The target is a bacterial DUF2846 domain-containing protein, possibly a single domain of it.

Target sequence: MATGGTLILERNSERDIKFRDMYVLVDDMPEENVLFGQSLEVPLAPGEHRLRITNRLFHDEATFTVHEGETVRFTGINVLKPGVLNLVAMASGGVVYKPVLERN

Starting antibody Fv, with heavy (HC) and light (LC) chains each numbered sequentially: VH: QVQLLQGGAGLLKPSETLSLTCAVYGGSISFYLWSWIRQPPGKGLEWIGEIFTGGSINYNPSLESRISISVDTSKNQVFLRVRFVTAADTAVYFCSGSPVFGPSLHRFDIWGQGTMVTVSS VL: DIVMTQSPLSLPVTPGEPASISCRSSQSLLASNGNSYLVWYLQKPGQAPHLLIYLASNRASGVPGRFSGSGSGTDFTLKISRVEVEDVGVYYCMQTRRLPYTFGQGTKLEIK

All structures here, and the effect of every edit, come from computational prediction rather than measurement.

The first design has tyrosine in place of HC Thr53, a CDR-H2 residue with no steady target contact. Predicted affinity is essentially unchanged, so the parent sequence stays. The tyrosine finds no partner either, which probably explains the tolerance, although LC Asn33 loses its hydrogen bond to target Asp21.

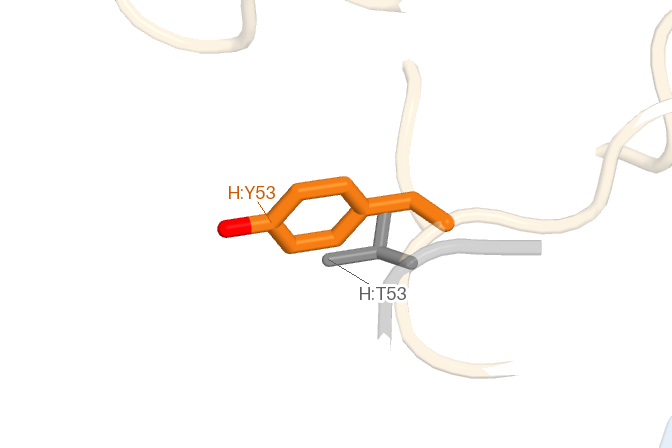
Tyrosine in place of HC Thr53, with the old side chain gray and the new one orange; target residues, blue in these close-ups, are too distant to appear. Throughout, dashed lines are the polar contacts of just the one model drawn; the text follows the consensus of the predictions, so the two can differ.

Next, glutamate goes in place of HC Gly54, which only grazes target Phe58. The edit is predicted to be neutral and is not kept. Glutamate makes the same marginal contact, suggesting that its charge has little to act on here.

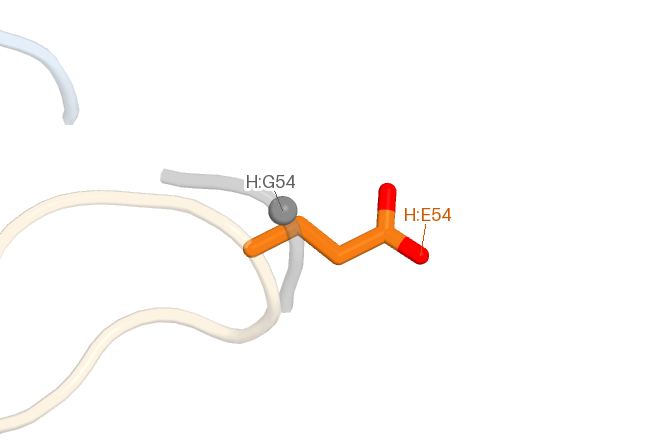
Glutamate in place of HC Gly54, with no target residue near enough to draw.

Tryptophan in place of HC Ser56 is paired with tyrosine in place of HC Phe101. The serine hydrogen-bonds to target His59 and the Leu57 backbone, while the phenylalanine, in CDR-H3, rests against target Val88, Ala89 and Ser92. This design scores below the parent sequence. No reliable binding mode emerges. Tryptophan may be too bulky for the serine's site, or the added hydroxyl may suit a largely nonpolar patch poorly.

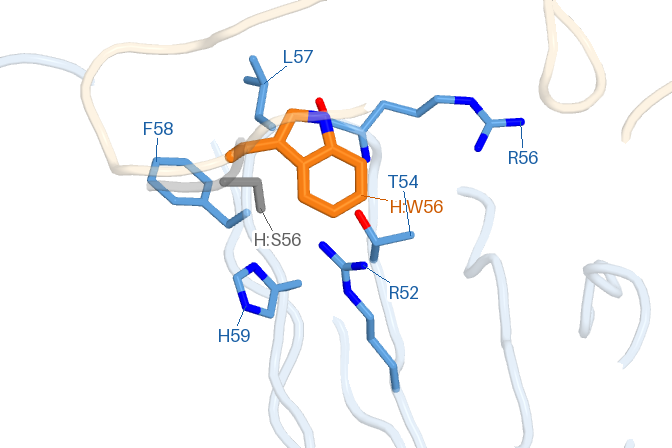
Tryptophan in place of HC Ser56, near target Leu57, Phe58 and His59.

Another design puts aspartate in place of both HC Ser56, the partner of target Leu57 and His59, and HC Ser104, which has no steady contact. Predicted affinity rises, and this becomes the parent sequence. HC Asp56 keeps the backbone-to-backbone bond with target Leu57, bonds to the side chain and backbone of His59, packs along Leu57 to His59 and forms a salt bridge with Arg52. HC Asp104 makes no steady contact. A compact hydrogen-bond acceptor at HC 56 is a plausible explanation, though neither edit is tested alone.

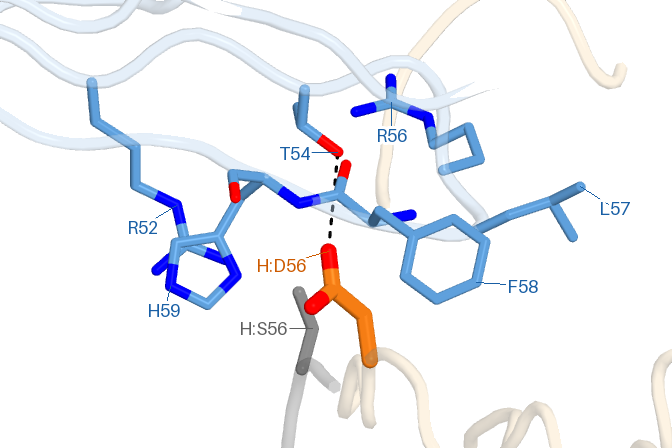
Aspartate in place of HC Ser56, near target Arg52, Leu57, Phe58 and His59.

Asparagine in place of HC His106 comes with lysine in place of LC Ser32, in CDR-L1. The histidine lies against target Arg56 and the serine against target Leu35. The pair is predicted to be beneficial, and both edits enter the parent sequence. HC Asn106 hydrogen-bonds to target Tyr23, and LC Lys32 packs against target Glu32 and bonds to it through the backbone. The binder also shifts, reaching target Met90, Gly93 and Tyr97 while giving up the Arg52 salt bridge. Lysine may suit the acidic surroundings, but the gain could belong to the new pose as a whole.

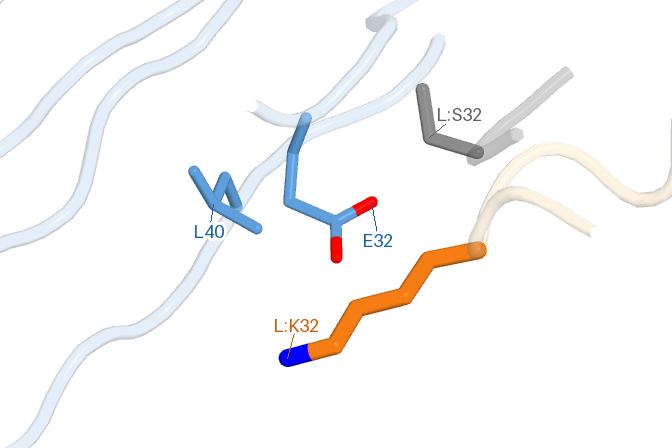
Lysine in place of LC Ser32, near target Glu32 and Leu40, with the old binder superimposed on the new pose.

The following design has leucine in place of HC Asp56 and alanine in place of HC Val100. The aspartate bonds to target Leu57 and His59; the valine touches target Leu57 and makes backbone bonds to Arg20 and Tyr97. Predicted affinity falls. Leucine preserves the packing and the backbone bond to Leu57 but loses the His59 bonds, and alanine loses the Tyr97 bond. Either loss could matter, and the first fits a preference for a small polar side chain at HC 56.

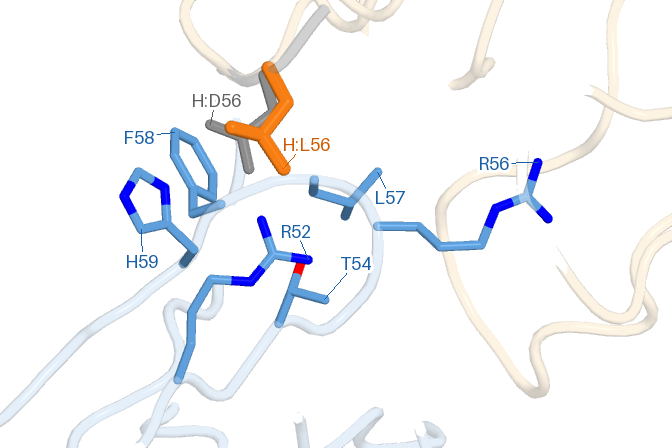
Leucine in place of HC Asp56, near target Arg56, Leu57, Phe58 and His59.

Leucine in place of HC Phe52 alters a CDR-H2 residue that sits against target Leu57 and Phe58. This single edit is predicted to be severely damaging. The complex no longer settles into a trustworthy arrangement. Since leucine is also hydrophobic, the size and flat face of the ring are probably what this patch needs.

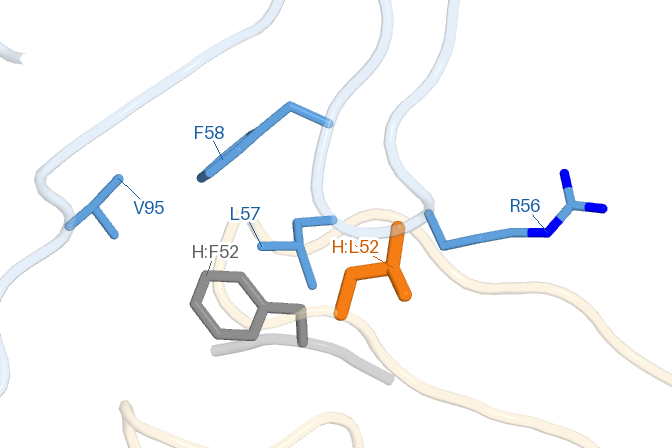
Leucine in place of HC Phe52, near target Arg56, Leu57 and Phe58, with the variant superimposed on the earlier pose.

Aspartate in place of HC Pro103 is combined with asparagine in place of LC Tyr37. The proline brushes target Phe19 and Asp21, whereas the tyrosine hydrogen-bonds to target Asp21 and Asn33 and packs against the latter. The design scores below the parent sequence. HC Asp103 gains a salt bridge with target Arg20, but LC Asn37 makes no steady contact, and the binder shifts, losing contacts with target Met90, Gly93 and Tyr97. Asparagine is likely too short to stand in for tyrosine, and removing proline may also loosen CDR-H3.

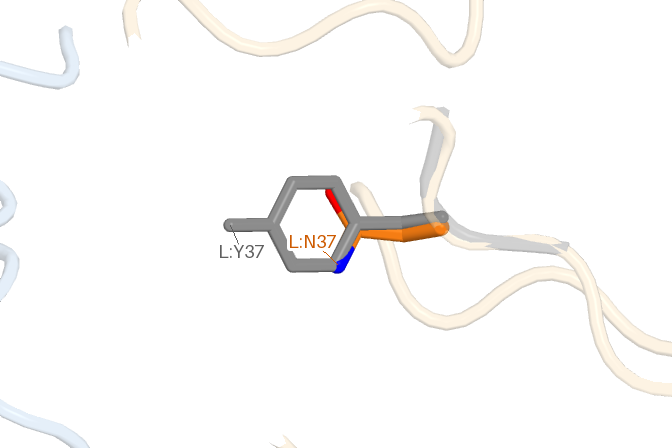
Asparagine in place of LC Tyr37, with the old binder superimposed on the new pose and no target residue in range.

Two lightly engaged residues change next, with aspartate in place of HC Gly55, which skims target Leu57 and Phe58, and tyrosine in place of LC Asn35, which skims target Leu35. Predicted affinity falls sharply. With no dependable pose, contacts cannot explain the result. The CDR-H2 turn may need glycine, or the tyrosine may not fit.

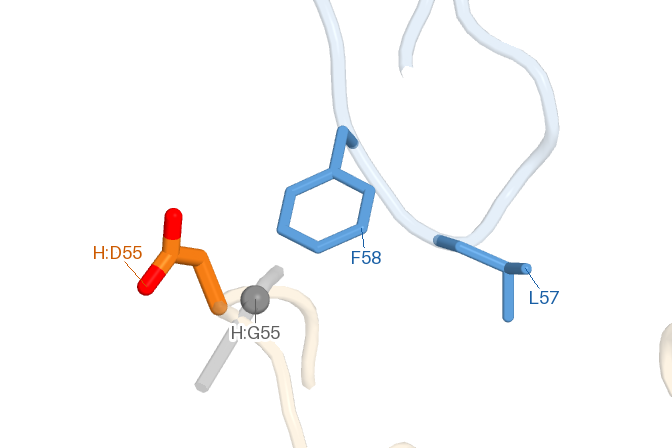
Aspartate in place of HC Gly55, near target Leu57 and Phe58.

Glycine in place of HC Arg107 removes a CDR-H3 side chain that has no steady target contact. The edit is predicted to be advantageous and joins the parent sequence. Glycine makes no steady contact either, but HC Glu50 gains a salt bridge with target Arg56, and HC Asp104 now packs against target Arg20 and bonds to the Asp21 backbone. The effect appears indirect, perhaps because added flexibility or the loss of a positive charge lets nearby residues settle differently.

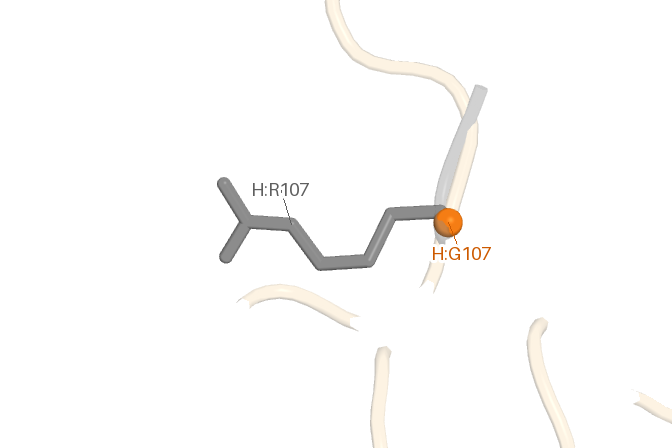
Glycine in place of HC Arg107, with no target residue close enough to show.

Serine in place of LC Ala31 accompanies alanine in place of LC Tyr37. The original alanine grazes target Glu32 and Asn33, and the tyrosine both bonds to and packs against target Asp21 and Asn33. This design scores far below the parent sequence. The serine remains marginal, LC Ala37 has no steady partner, and the pose shifts, breaking the salt bridge to target Arg56. Losing the tyrosine is the likelier cause, though it is not isolated.

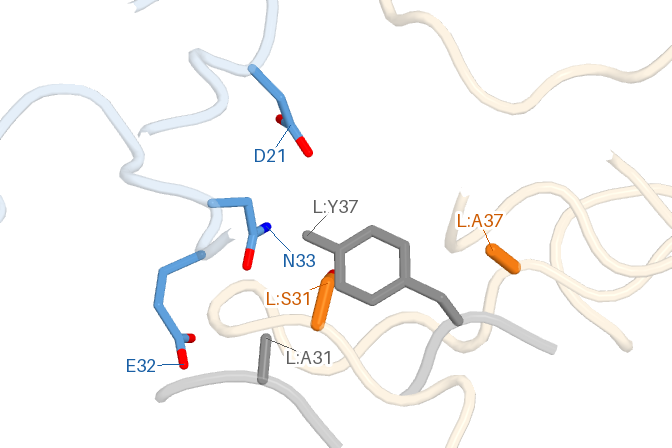
Alanine in place of LC Tyr37 and serine in place of LC Ala31, near target Asp21, Glu32 and Asn33.

A further design has valine in place of HC Glu50, the salt-bridge partner of target Arg56, and arginine in place of LC Tyr37, the partner of target Asp21 and Asn33. The combination is predicted to be strongly deleterious. Valine makes no steady contact, and arginine merely brushes target Tyr23 without pairing with Asp21. Two polar anchors disappear together, so both may contribute.

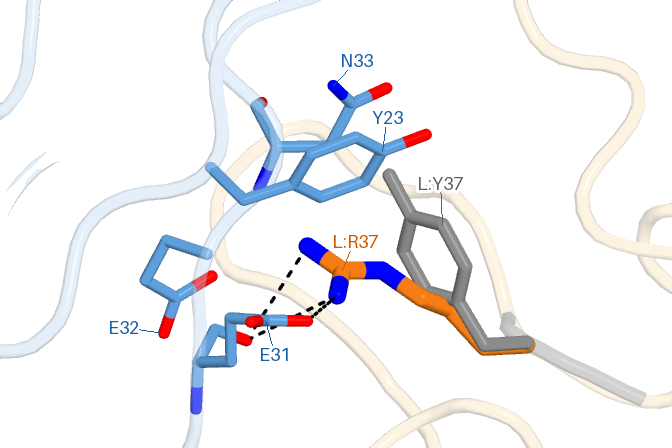
Arginine in place of LC Tyr37, near target Tyr23, Glu32 and Asn33, with the old binder superimposed on the new pose.

Valine goes in place of HC Ser30, a CDR-H1 residue just touching target Met90, and arginine in place of HC Gly54, just touching target Phe58. Predicted affinity falls steeply. Valine packs against target Gly93, arginine skims target Phe58 and Ser92 to Gly94, and HC Glu50 loses its salt bridge. These contacts do not readily explain so large a drop. Glutamate was tolerated at HC 54 in the starting design, so glycine is not always required there.

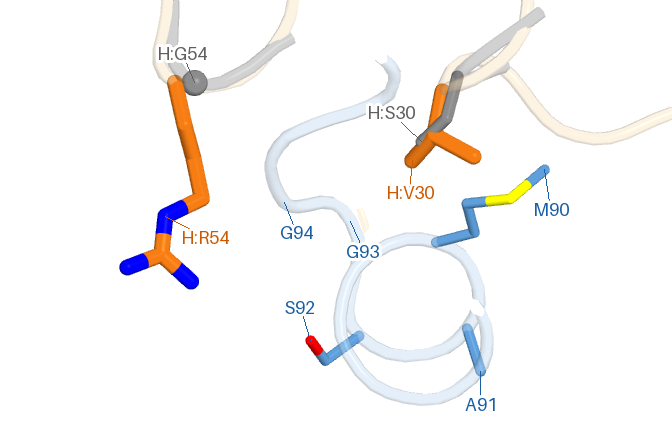
Valine in place of HC Ser30 and arginine in place of HC Gly54, near target Met90 to Gly94.

Tyrosine in place of HC Thr53, which now grazes target Phe58, returns alongside serine in place of LC Arg97. This CDR-L3 arginine forms a salt bridge with target Glu32 and bonds to Asn33 and the Glu31 backbone. The design scores far below the parent sequence. The tyrosine again has no steady contact, serine only brushes target Glu31, and neighbouring LC Arg98 loses its hold on Glu31 too. Because the tyrosine alone was neutral, albeit in an earlier pose, the loss of arginine is the probable cause.

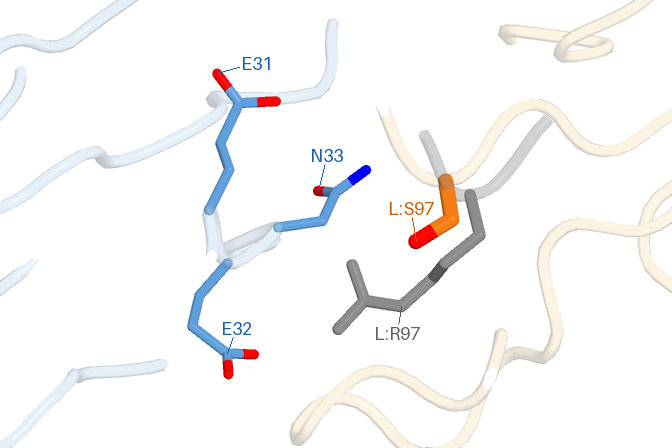
Serine in place of LC Arg97, near target Glu31, Glu32 and Asn33.

Leucine in place of HC Phe101 changes a ring that now nestles against target Met90, Val96 and Tyr97. Predicted affinity falls. Leucine retains only a glancing contact with Tyr97, and HC Asp104 loses its bond to the target Asp21 backbone. The smaller side chain apparently cannot span this hydrophobic patch.

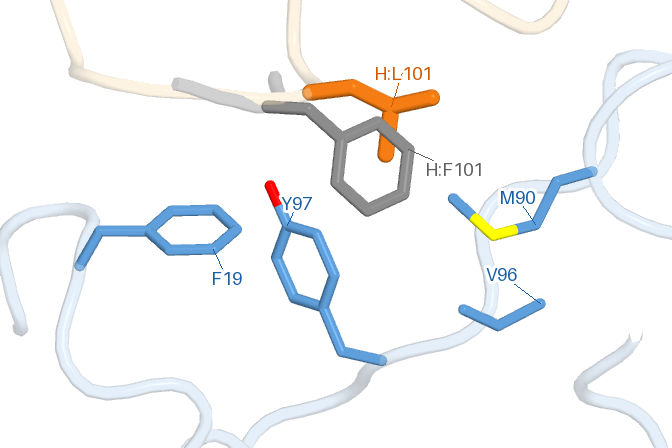
Leucine in place of HC Phe101, near target Phe19, Met90, Val96 and Tyr97.

The best design carries HC Asp56, Asp104, Asn106 and Gly107 together with LC Lys32. It has a confidently modelled interface, and its predicted affinity is far above that of the starting antibody.

Final sequence: VH: QVQLLQGGAGLLKPSETLSLTCAVYGGSISFYLWSWIRQPPGKGLEWIGEIFTGGDINYNPSLESRISISVDTSKNQVFLRVRFVTAADTAVYFCSGSPVFGPDLNGFDIWGQGTMVTVSS VL: DIVMTQSPLSLPVTPGEPASISCRSSQSLLAKNGNSYLVWYLQKPGQAPHLLIYLASNRASGVPGRFSGSGSGTDFTLKISRVEVEDVGVYYCMQTRRLPYTFGQGTKLEIK

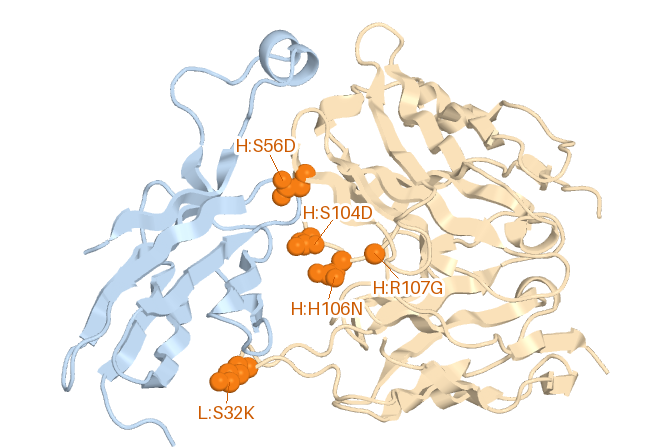
The final complex, with the target pale blue, the binder pale orange and side chains that differ from the start as orange spheres.

For this target, the predictions favor phenylalanine on two hydrophobic patches: HC 52 against target Leu57 and Phe58, and HC 101 against target Met90, Val96 and Tyr97. Leucine falls short at both. Around them, the favored arrangement has a small hydrogen-bonding residue, best aspartate, at HC 56 facing target His59, glutamate at HC 50 facing target Arg56, and glycine rather than arginine at HC 107.

On the light chain, the predictions favor tyrosine at LC 37 to reach target Asp21 and Asn33, and basic residues at LC 32, 97 and 98 along target Glu31 and Glu32, though this evidence comes from paired edits and modelled contacts. They argue against replacing these anchors, placing large nonpolar side chains at HC 56, or assuming that lightly engaged loop positions are free to change.